User: The target is a tail assembly chaperone.

Target sequence: MSKYMEIEVNGEIYKLVAGFGFLHEVNKKLAVDVKSAGTKKEIGLKYMVASIIDGDIDALVDCIFYMNSGQTPRLKKQQIESYLEDVEDIDKVFEDVINFLSHANVCRKEVMQLMSVQEAETK

Starting minibinder: MRRRNRGVRILLRLFSEIVKESGDIDDKLYDLIRKVIREYYEANGLPYEDFDKESVRRFLKAFQ

Expert: All structures and binding effects discussed here are computed predictions, not experimental measurements.

User: What does R6K/I10M/L14Y/R38K do to the binder?

Expert: It is predicted to strengthen binding and becomes the working design. In the first helix, M10 keeps isoleucine's contacts with target L114 and Q118 and adds I53 and M115, suggesting that flexible methionine suits this largely hydrophobic patch. K6 also reaches target I53, Y14 stays against target I43 and K46, and position 38 makes no lasting contact. The binder shifts too, so no single mutation gets the credit.

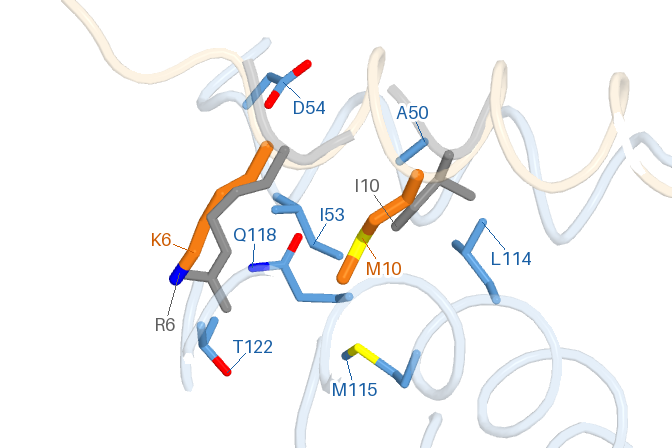
I10M and R6K near target I53, L114, M115 and Q118, with old side chains gray, new ones orange and target residues blue. Each close-up shows one of several predicted models, with close polar atoms joined by dashes; the text goes by what most predictions agree on, which may be fewer bonds.

User: What about G7K/Y14I/D26H/K28R?

Expert: This candidate is predicted to bind far worse. It cannot be placed reliably, so its contacts are unknown. In the working design, G7's backbone hydrogen-bonds to target D54, and a side chain there may obstruct that close approach.

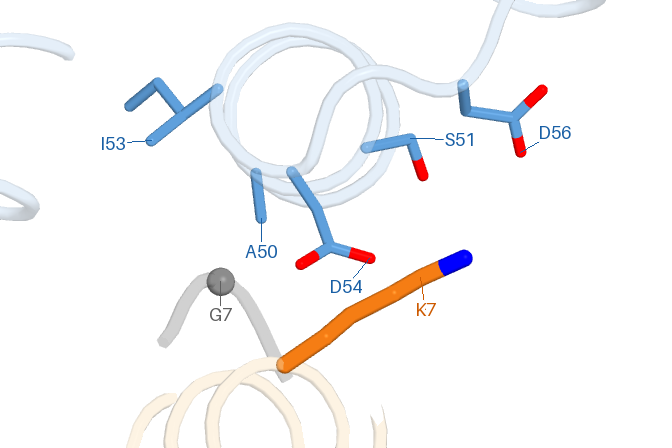
G7K beside target A50, I53 and D54.

User: And R4Y/G7H/E21N/S22L?

Expert: Predicted binding is much weaker, with no dependable pose. Binder positions 4, 21 and 22 only graze the target beforehand, so suspicion again falls on replacing the glycine beside target D54.

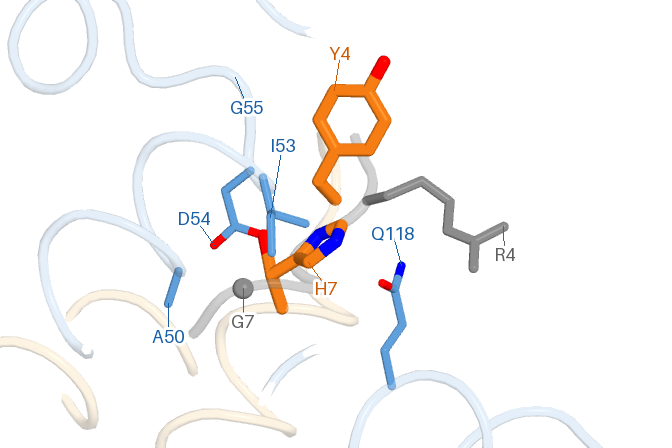
G7H and R4Y with target I53, D54 and G55.

User: How does M10I/Y14L/S22A fare?

Expert: It is predicted to bind worse. I10 only brushes target I53, L114 and Q118 and no longer reaches M115, consistent with a shorter, branched side chain filling the patch less well. L14 keeps tyrosine's partners, and A22 gains target V34, but that apparently does not compensate.

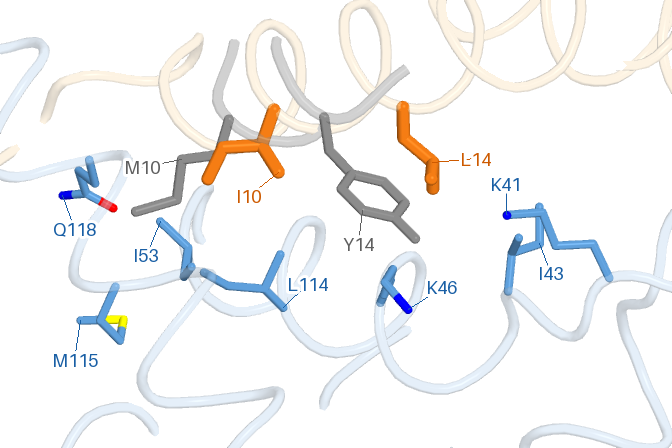
M10I and Y14L among target I43, K46, I53, L114 and M115.

User: What happens with R4M/R9M/Y14L/L32E?

Expert: These mutations are predicted to weaken binding. M9 gives up arginine's salt bridge to target E121, and L14 loses target I43. In the second helix, L32 rests against target V32, I43 and Y47, whereas E32 meets only target L30. A carboxylate probably suits that nonpolar surface poorly.

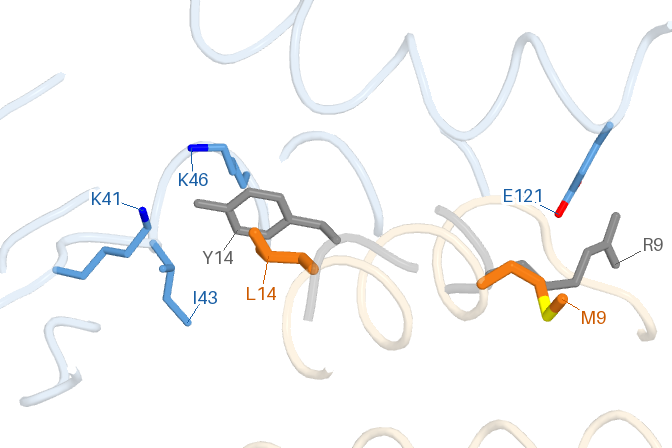
Y14L and R9M with target I43, K46 and E121.

User: And D26E/K28G/L29A/L32Y?

Expert: Binding is predicted to be worse. Y32 loses leucine's hydrophobic contacts and merely skims target K29 and L30, while the small A29 no longer reaches target V34. E26 also brings its negative charge close to target D33, which may repel it.

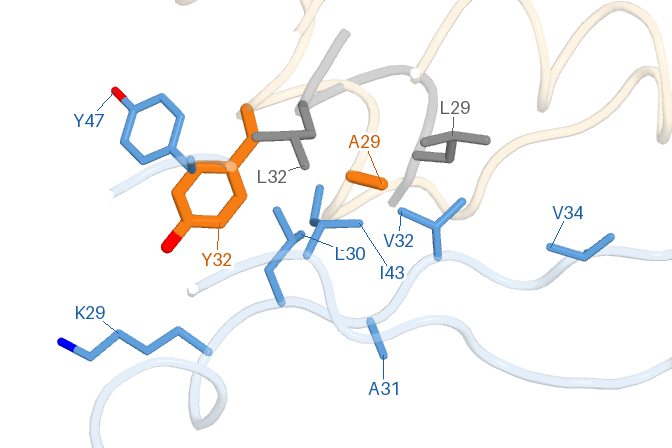
L32Y and L29A near target L30, V32, V34, I43 and Y47.

User: What does L11W/S22Y/L29V/L32V do?

Expert: It is predicted to weaken binding sharply, leaving no trustworthy pose. Binder L11 normally nestles against target K46, Y47 and A50. Tryptophan may be too bulky there, though the other mutations could contribute.

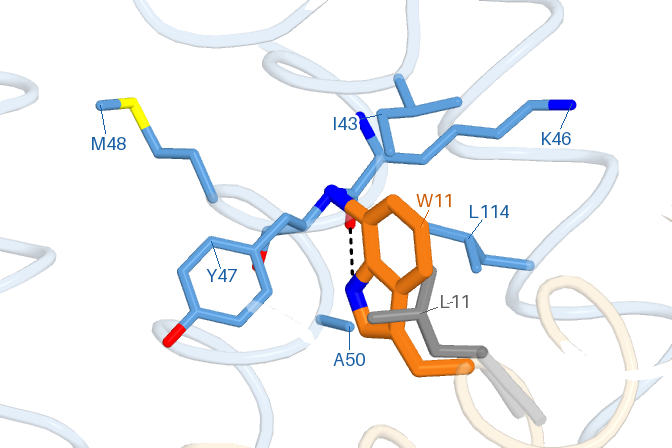
L11W beside target K46, Y47 and A50.

User: How about K6Q/G7K/S22E/K35Y?

Expert: This candidate is predicted to bind far worse, and its placement is uncertain. It replaces G7 again, along with K6, which lies against target I53 and Q118, and K35, which hydrogen-bonds to target Y47. Crowding at position 7 remains plausible but is not isolated.

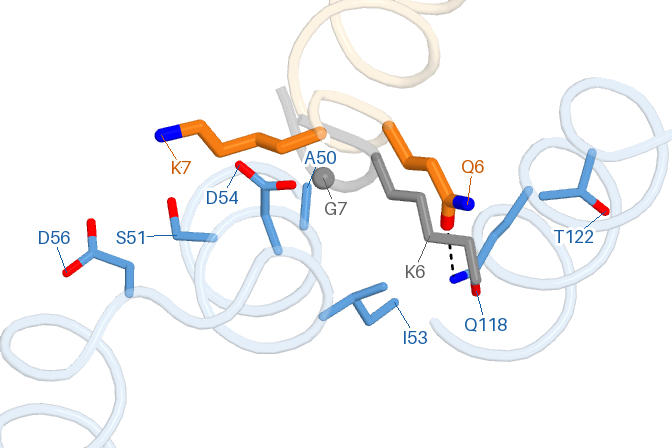
G7K and K6Q with target I53, D54 and Q118.

User: What comes of L11F/S22D/E39F?

Expert: Much weaker binding is predicted. F39 cannot make glutamate's hydrogen bond to target Y47, and binder K35 loses its bond to that tyrosine too, which may account for part of the drop. F11 touches the same residues as leucine, so the contacts do not reveal whether its ring does harm.

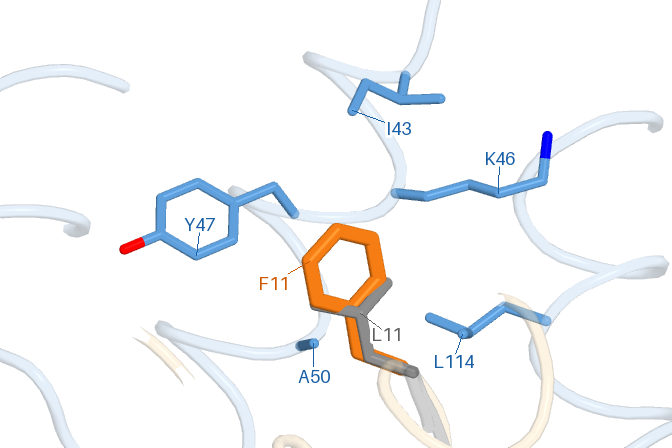
L11F among target K46, Y47, A50 and L114.

User: And G7R/K28Y/L32E/E39M?

Expert: It is predicted to bind far worse, with no reliable pose to inspect. The old contacts suggest several causes: arginine may crowd target D54, E32 brings charge to a hydrophobic site, and M39 removes a hydrogen-bond partner of target Y47.

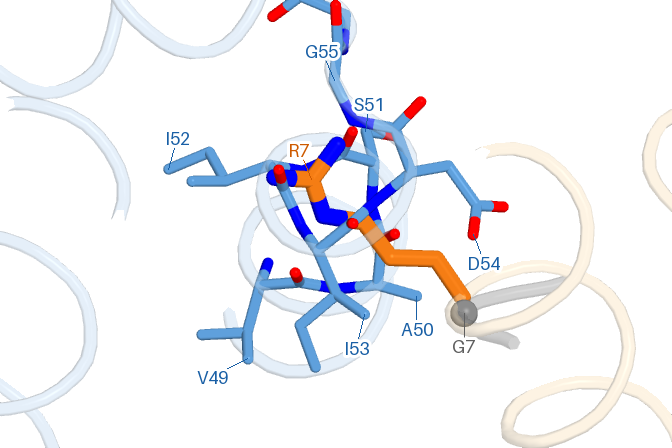
G7R, overlaid on the working design's pose, near target A50, I53 and D54.

User: What about N5S/L29H/D31P/F51M?

Expert: This candidate is predicted to bind better and takes over as the working design. P31 rests against target S36, where aspartate had no stable contact. H29 trades target V34 for a light touch on I43, S5 still grazes target D54, and position 51 stays off the interface. The binder shifts, bringing its L11 against target L114, K28 against target G38 and L32 against target L30. This reseating may explain the gain.

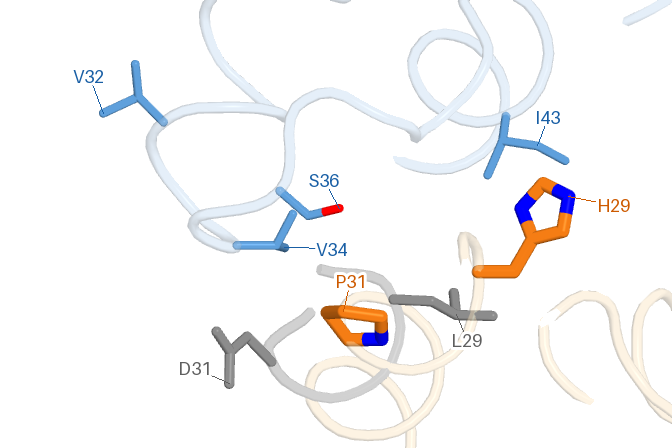
L29H and D31P with target V34, S36 and I43.

User: How does R4Y/L32V/K35L compare with that?

Expert: It is predicted to strengthen binding, and all three mutations carry forward. Y4 adds a backbone-to-backbone hydrogen bond with target D54 and a contact with G55. V32 exchanges target Y47 for T39 while keeping L30, V34 and I43. L35 touches target V34 as well as Y47, so the two nonpolar side chains may cover this surface better together. R4Y and L32V both appeared in much poorer candidates, showing that a group's outcome need not apply to each member.

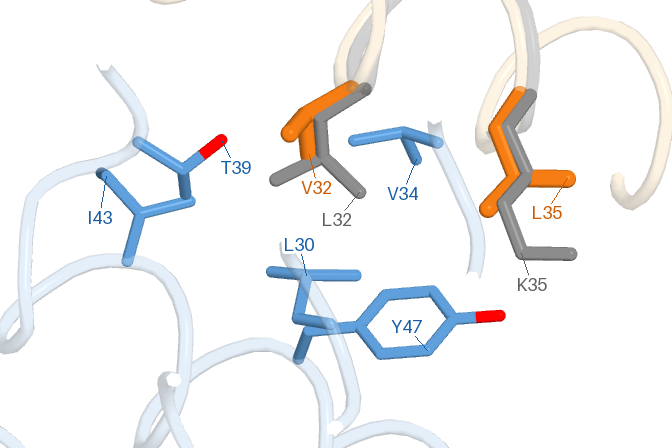
L32V and K35L against target L30, V34, T39, I43 and Y47.

User: What does S5Y/V8R/R9N/H29K do?

Expert: Binding is predicted to weaken greatly. R8 gains hydrogen bonds to target Y47 and S51 and a salt bridge to D54. However, N9 loses the bridge to target E121, and binder M1 and R2 lose their hydrogen bonds to target D56, A50 and S51. The new arginine may displace the binder's own N-terminus.

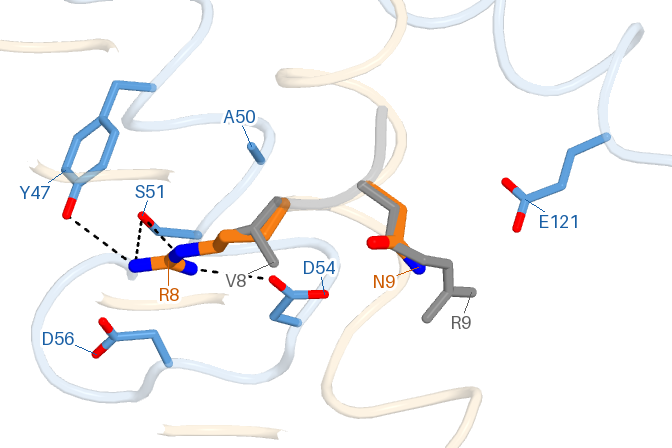
V8R and R9N with target Y47, S51, D54 and E121.

User: And Y4R/Y14L/E17S/V32L?

Expert: This one is predicted to bind much worse. R4 loses the backbone bond to target D54, and the hydrogen bonds from binder M1 and R2 disappear. L32 swaps target T39 back for Y47, L14 adds target Q113, and S17 gives up only a faint contact, so the loosened N-terminus seems the likelier cause.

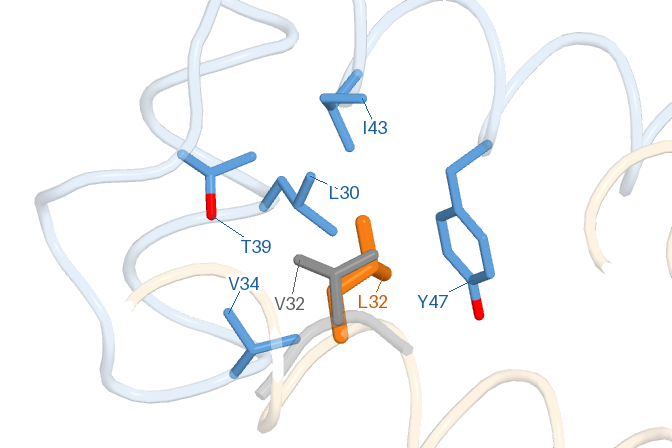
V32L among target L30, V34, T39, I43 and Y47.

User: What happens with Y4A/R9P/M10R/L11M?

Expert: It is predicted to weaken binding severely, and no convincing pose emerges. Proline removes the charge that pairs with target E121 and may distort the helix. R10 introduces charge where methionine lay against target I53, L114, M115 and V117, probably a poor match.

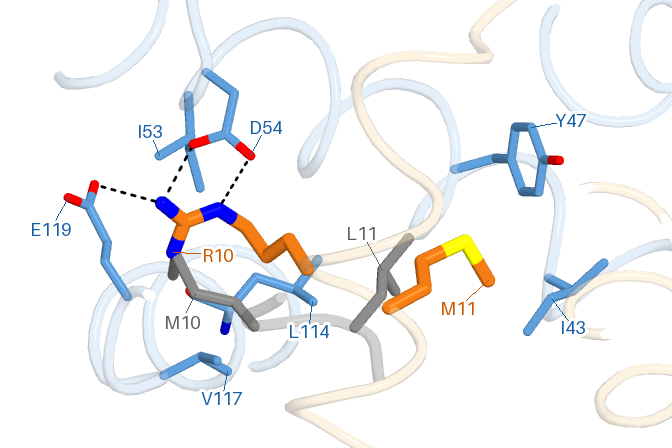
M10R and L11M near target Y47, I53, L114 and V117.

User: How about Y4W/G7E/R9H/E39D?

Expert: Far worse binding is predicted, without a credible placement. Position 7 now fares badly with an acidic side chain as well as basic ones, pointing to size more than charge. H9 and the shorter D39 may also lose their links to target E121 and Y47.

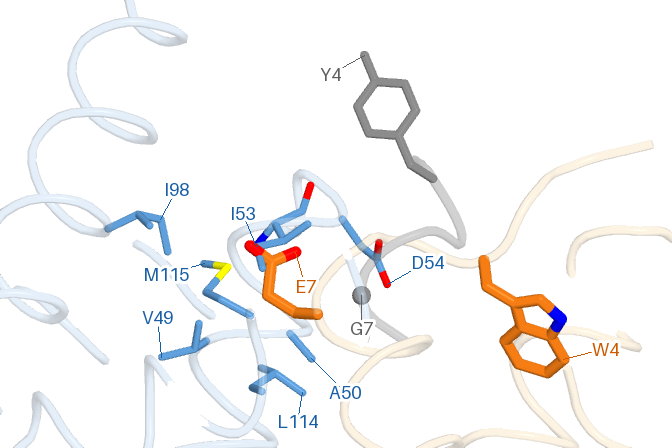
G7E and Y4W, overlaid on the working design's pose, near target A50, I53 and D54.

User: Which design is best overall?

Expert: The one combining R6K/I10M/L14Y/R38K, N5S/L29H/D31P/F51M and R4Y/L32V/K35L. It is predicted to bind far better than the start, with a confidently modelled interface.

Final sequence: MRRYSKGVRMLLRYFSEIVKESGDIDDKHYPVIRLVIKEYYEANGLPYEDMDKESVRRFLKAFQ

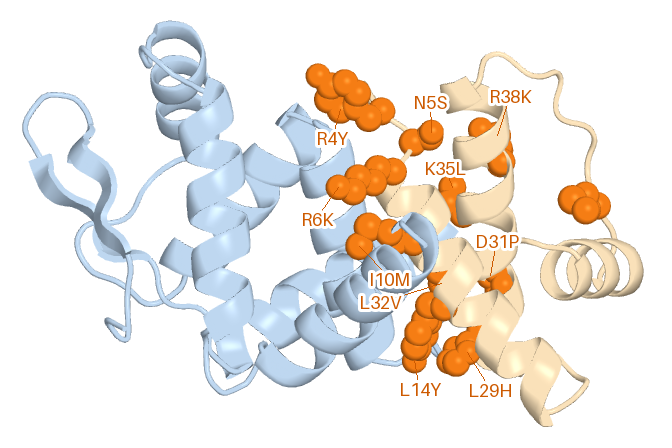
The final complex, with the target pale blue, the binder pale orange and side chains that differ from the start as orange spheres.

User: What does this target want from a binder?

Expert: Since the mutations come in groups, individual preferences are inferences. The predictions favor a binder whose backbone hydrogen-bonds closely around target D54, with Y4 alongside, glycine at 7 and R2 free to reach target A50 and S51.

Along the first helix, they favor flexible, nonpolar M10 against target I53, L114 and M115, leucine at 11 against target Y47 and A50, tyrosine at 14 beside target K46, and arginines at 9 and 13 for target E121. On the second, they favor compact, nonpolar P31, V32 and L35 around target V34, with E39 hydrogen-bonding to target Y47.

They disfavor a side chain at binder position 7, arginine at 8, aromatic bulk at 11 or 32, charge at 10 or 32, and giving up R9 or E39.